# Designing a minibinder for a Balneolaceae phosphoribosyltransferase domain-containing protein

Target: MMILLDSKHMHRTIKRMSYQILEEAGDSSVCLVGINSRGFALAGILKESLDEVMPNPADIYQFREKSDETILFRNPPSESQILVIVDDVIFSGETMFNCFQKIPELFLYQKICVTVLADRGHRKFPILAGIVGLHVPTKLNEHVELLLDGNKPGQLVLIKR

Starting binder: SKKEYLKEALKSVRKLSESGAIPFDAFTDIIIKLIQNIFKRIAAKDNEPEDVSKEEVLEVINE

Predicted starting complex, target first:
Amino acid sequence: MMILLDSKHMHRTIKRMSYQILEEAGDSSVCLVGINSRGFALAGILKESLDEVMPNPADIYQFREKSDETILFRNPPSESQILVIVDDVIFSGETMFNCFQKIPELFLYQKICVTVLADRGHRKFPILAGIVGLHVPTKLNEHVELLLDGNKPGQLVLIKR
Amino acid sequence: SKKEYLKEALKSVRKLSESGAIPFDAFTDIIIKLIQNIFKRIAAKDNEPEDVSKEEVLEVINE
């Protein structure tokens, strides 16, 4: 097991990612959708950073890939919002593809940004991540995992099999 | 209507492309499947569950 981002570098990386989101938003507000537990944990830290500097708090929701339930958004989508879909790691892109199918009325947002902490490359689904914490081109026997400390991001690790 | 649902699904996929989240300049089977699945969700929400074929998707895209 190899550490790719320790806690200190994780904090700086997530902070940089939050400023990239701020730049994409311009005058728009931000709606965050975190994928599963790890994507939601990352989205929570991004929200903390965004809320320090933006006039309106970012909305935050969770997409649970193995749930049949539709996300119930508190605010309707609009051109005054960007949608930011957050995951910890992207590889094939299948999870993000499934998420696109489930969020209603994507066309109503000003912009839709894909944000991941780690991009492993080698897509099977044609997903393009615009905001990437770390590019980690891996071999098939290598896996990247965000370790949680409670409900918050801890470390990013590489595991060989 | 089927055509209206399909145009709405296409709007969402075009927004993803305009946002830089997917490449939309190639109508691969995977992108067509995305359109079909969004169509199915829209139709089901109106209690009109139905499917749309690849040919029907391509017809609307080529308009």

All structures and binding outcomes here are computed predictions, not measurements.

## Trial 1

Problem: Is the P23->D + I35->G binder predicted to hold the target as well as the starting design?

Solution: No, it holds less well. In the binder's loop, D23 trades packing on target P126 for a backbone hydrogen bond. Position 35, in helix 2, has no steady target contact, but flexible glycine may weaken that helix.

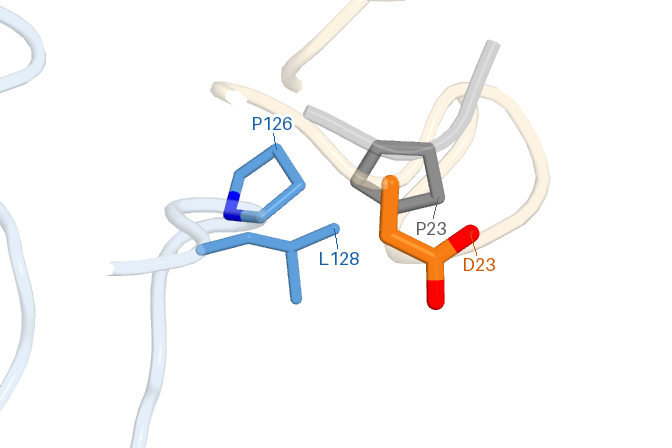
P23->D near target P126 and L128, with the old side chain gray, the new one orange and target residues blue. The close-ups each come from a single predicted structure, whose polar contacts are dashed; only those that persist from model to model count as bonds in the text.

## Trial 2

Problem: Does the binder tolerate I30->L + N37->G without losing predicted affinity?

Solution: Yes, affinity is about unchanged, and the starting design stays. In helix 2, L30 keeps target F125 and P126 but loses F97. G37 gives up a hydrogen bond to target Q101, while binder I38 moves against that residue, perhaps compensating.

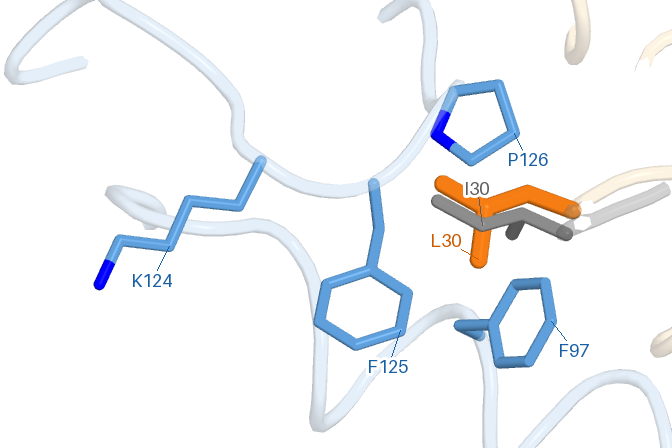
I30->L near target F97, F125 and P126.

## Trial 3

Problem: Does S12->P + A21->V + L34->Y make the modelled binder–target association less stable?

Solution: Yes, stability falls. Binder V21 adds packing on target F100, I112 and V114, and Y34 keeps leucine's partners. However, P12 loses serine's hydrogen bond to the target L106 backbone, and proline may distort helix 1.

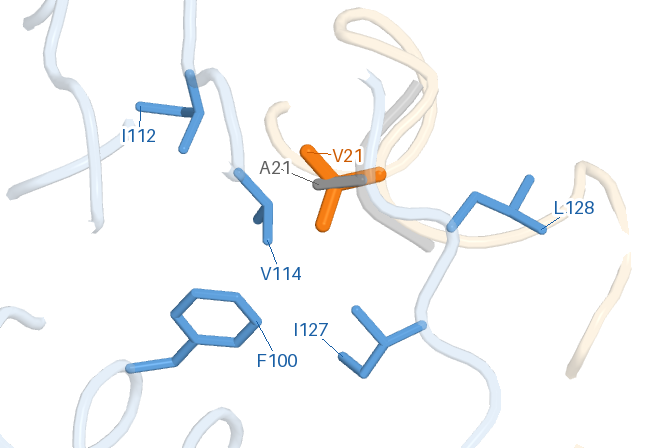
A21->V near target F100, I112 and V114.

## Trial 4

Problem: Is the I30->L + I35->G + N37->G binder expected to hold on as well as the best design so far?

Solution: No, far less well. Only I35->G separates it from trial 2, and the contact changes match. Binder I35 therefore probably supports the fold without steadily touching the target.

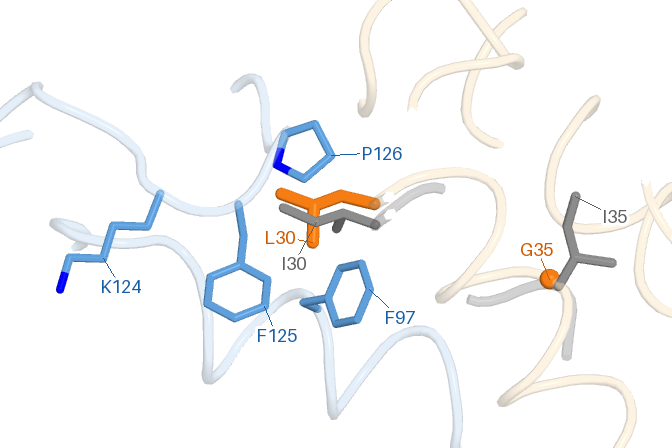
I30->L + I35->G, with target F97, F125 and P126.

## Trial 5

Problem: Is E8->I + S19->D + P23->F tolerated without loss of predicted affinity?

Solution: No, affinity drops. Binder I8 removes a like-charge pairing with target E105, D19 shifts its packing from target I112 to K111, and F23 bonds to the target P126 backbone. Binder K15 also leaves target I112, so poorer coverage of that hydrophobic residue may outweigh the gains.

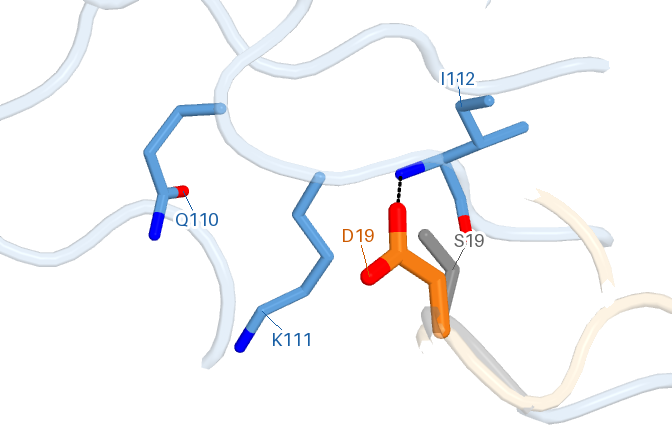
S19->D near target K111 and I112.

## Trial 6

Problem: Does A21->S + L34->I + I38->E destabilize the predicted complex?

Solution: Yes, greatly, and no reliable binding arrangement emerges. Binder L34 originally packs against target F97, F100 and Q101, with I38 at the edge. Different branching and a new charge could disturb this largely hydrophobic patch, though the polar loop residue S21 may contribute.

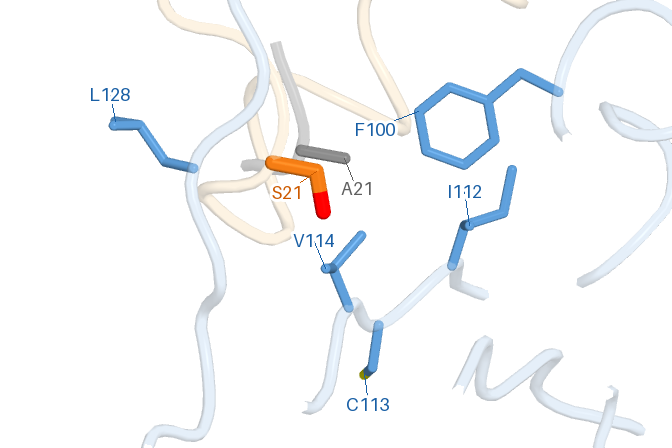
A21->S near target F100, I112 and L128.

## Trial 7

Problem: Is the L16->P + S19->G binder predicted to keep its hold?

Solution: No, it fares far worse, with no dependable placement. Binder L16 normally nestles among target F100, L106 and I112, while S19 bonds to the I112 backbone. Both replacements remove useful side chains and probably destabilize helix 1.

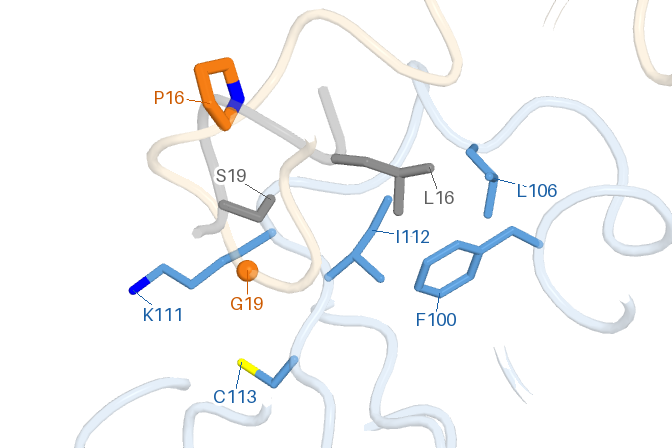
L16->P + S19->G overlaid on the earlier design's pose, near target F100, L106 and I112.

## Trial 8

Problem: Can the binder take S12->T + I38->L with its predicted affinity intact?

Solution: No, the loss is large and the binding position uncertain. Binder S12 sits against target L106, where threonine's extra methyl might crowd it. Binder I38 only grazes the target, and the contacts cannot identify which conservative change matters.

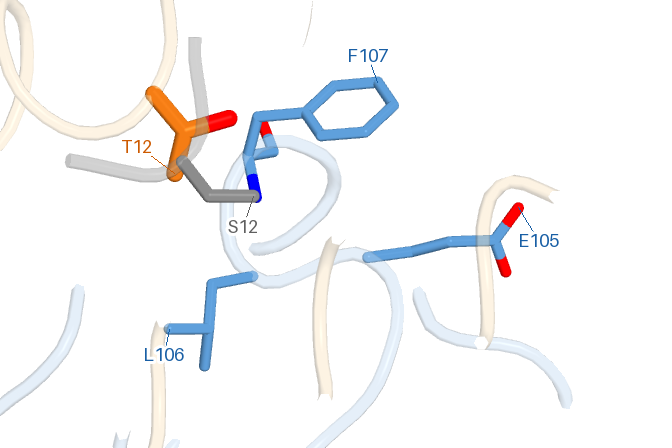
S12->T overlaid on the earlier design's pose, near target L106 and F107.

## Trial 9

Problem: Does K15->R + I22->Y + R41->Y weaken the modelled association?

Solution: Yes, severely, leaving no trustworthy pose. Originally, binder K15 lies across target F107 and I112, I22 meets target F100, and R41 bonds to the target Q101 backbone. The bulkier replacements may not fit.

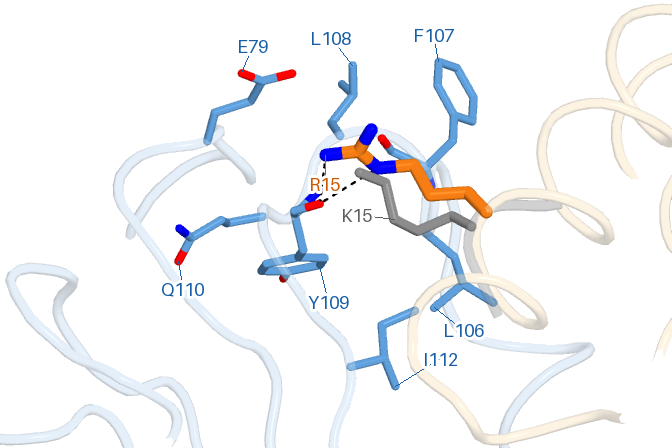
K15->R near target F107, Y109 and I112.

## Trial 10

Problem: Does the E8->Y + S19->K binder hold on as well as before in the prediction?

Solution: No, much less well, and its placement is unresolved. Binder K19 replaces the small hydroxyl-bearing side chain at target I112 and may repel target K111. Tyrosine at binder position 8 could also crowd target F107.

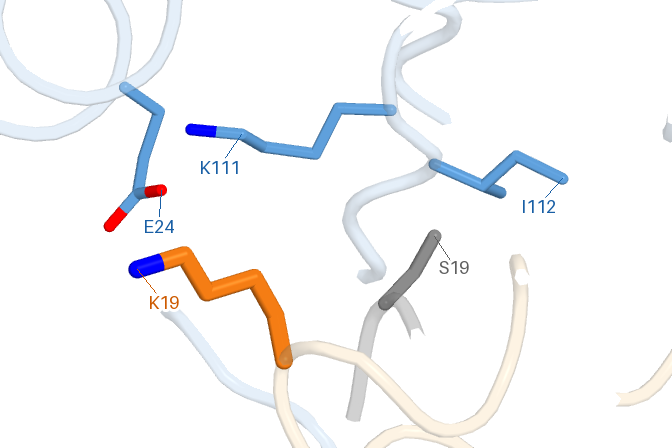
S19->K near target K111 and I112.

## Trial 11

Problem: Is E8->D + S19->A tolerated without loss of computed affinity?

Solution: No, affinity falls sharply. Binder D8 still meets target F107, but A19 cannot make serine's hydrogen bond to target I112. Binder S12 and L16 also lose interactions with target L106, suggesting that helix 1 slips.

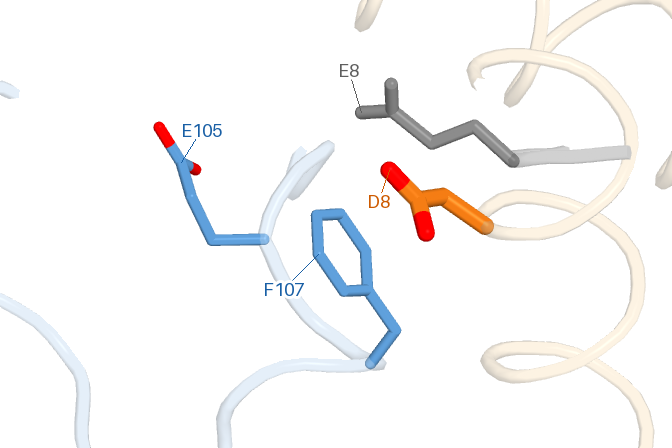
E8->D near target E105 and F107.

## Trial 12

Problem: Does I30->D + I38->V + R41->F make the predicted association less stable?

Solution: Yes, it weakens. Binder D30 loses target F97 and F125, plausibly because a carboxylate suits aromatic surfaces poorly. V38 gains packing on target Q101, but F41 abandons the hydrogen bond there for contact with target T70 and K102.

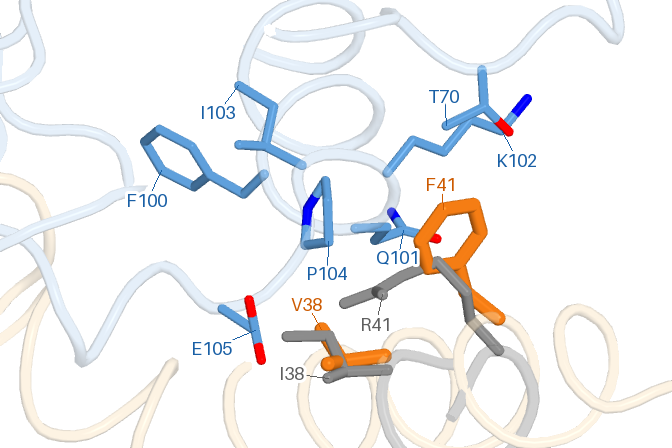
R41->F + I38->V near target T70, Q101 and K102.

## Trial 13

Problem: Is the G20->N + I30->F + L34->R binder expected to retain its grip?

Solution: No, it is far weaker, with no convincing pose. Binder R34 puts charge where leucine covered target F97 and F100, and F30 adds bulk nearby. N20 may also restrict the binder's loop.

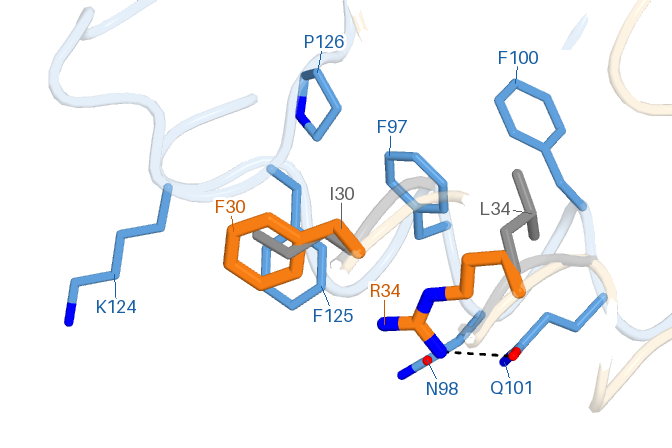
L34->R + I30->F near target F97, F100 and F125.

## Trial 14

Problem: Does predicted affinity survive L34->Q + I38->V + R41->E?

Solution: No, much is lost. Binder E41 forms a salt bridge with target K102, V38 packs on target Q101 and P104, and Q34 bonds to the target F97 backbone. Yet Q34 leaves target F100 and binder S12 leaves target L106, losses that the polar gains apparently cannot repay.

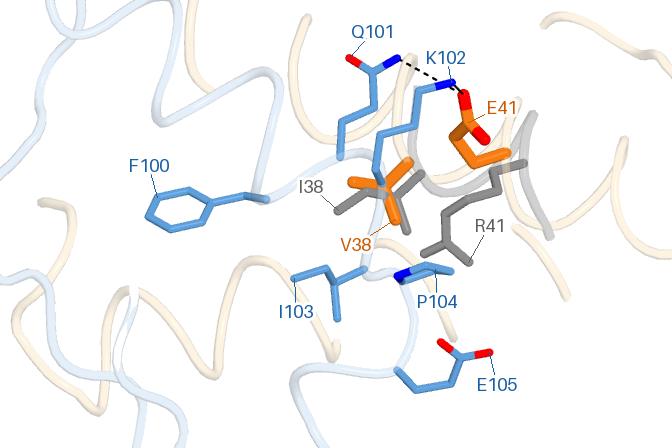
R41->E + I38->V near target Q101, K102 and P104.

## Trial 15

Problem: Does P23->D + F27->N + R41->Q make the modelled association less stable?

Solution: No, it becomes more stable, and this is now the best design so far. Binder D23 bonds backbone to backbone with target P126, and S12 gains a bond to the target F107 backbone. Both also appear in trial 1, where I35->G may mask a benefit. Binder N27 and Q41 only brush the target, so credit remains unassigned.

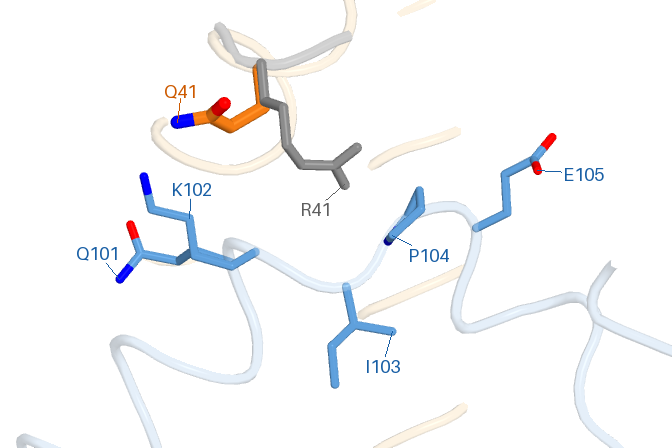
R41->Q near target Q101, K102 and P104.

## Trial 16

Problem: With L34->H + N37->L added, is the binder predicted to hold on as well?

Solution: No, less well. Binder H34 contacts target F97 and F100 but is more polar than leucine, perhaps a poorer match. L37 loses the hydrogen bond to target Q101, and binder S12 loses its bond to target F107.

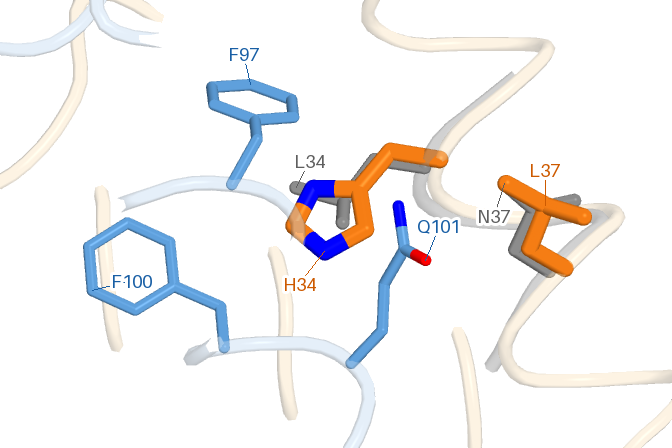
L34->H + N37->L near target F97, F100 and Q101.

## Trial 17

Problem: Does the best design so far tolerate I30->L + N37->G without losing predicted affinity?

Solution: Yes, affinity even improves, and both mutations are kept. Unlike in trial 2, binder L30 retains target F97 alongside F125 and P126. G37 largely releases target Q101, while binder I38 packs there and Q41 reaches target P104. The pair's value seems to depend on the surrounding sequence.

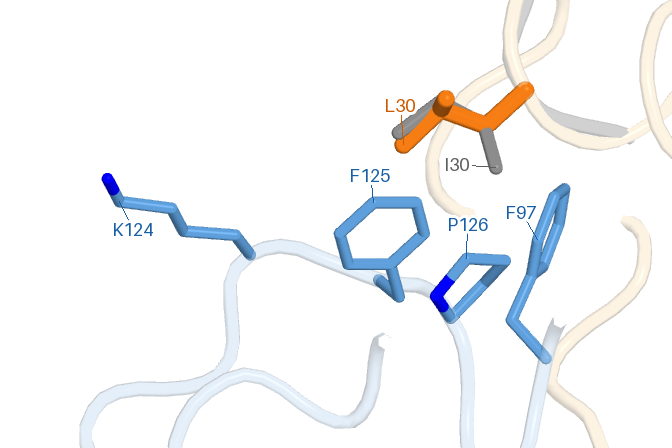
I30->L near target F97, F125 and P126.

## Trial 18

Problem: Does adding E8->Q + I38->D destabilize the predicted complex?

Solution: Yes, stability declines. Binder Q8 removes the like-charge pairing with target E105, which gains a salt bridge to binder K45. But D38 loses isoleucine's packing on target Q101 and brings charge near target F100, probably the greater cost.

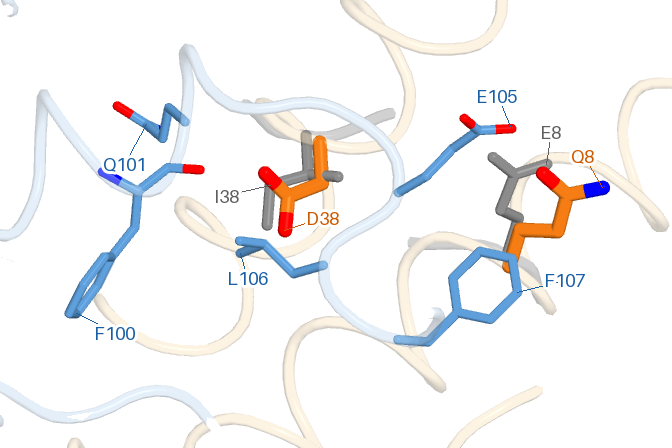
E8->Q + I38->D near target F100, Q101, E105 and F107.

## What this target wants

The best design overall comes from trial 17 and carries P23->D + F27->N + I30->L + N37->G + R41->Q.

Final binder: SKKEYLKEALKSVRKLSESGAIDFDANTDLIIKLIQGIFKQIAAKDNEPEDVSKEEVLEVINE

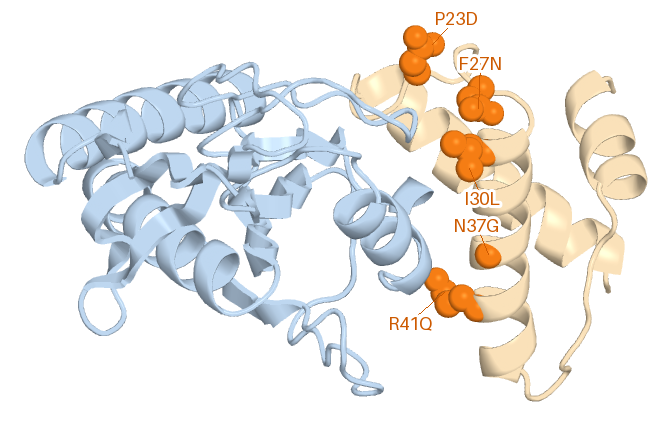
The final complex, with the target pale blue, the binder pale orange and mutated side chains as orange spheres.

The predictions favor aliphatic binder side chains on the target's hydrophobic surface: L16 and I22 at F100, L30 and L34 around F97, and I31 at P126. Binder K11 and K15 cover target F107, while I38 and Q41 meet target Q101.

They also favor hydrogen bonds to the target backbone, from the small binder residues S12 (to L106 and F107) and S19 (to I112), and from the loop backbone at A21 and D23 (to L128 and P126).

Although most mutations are tested only in combination, the predictions argue against proline in binder helix 1, charge at positions 30, 34 or 38, polar replacements for L34, and glycine in place of I35.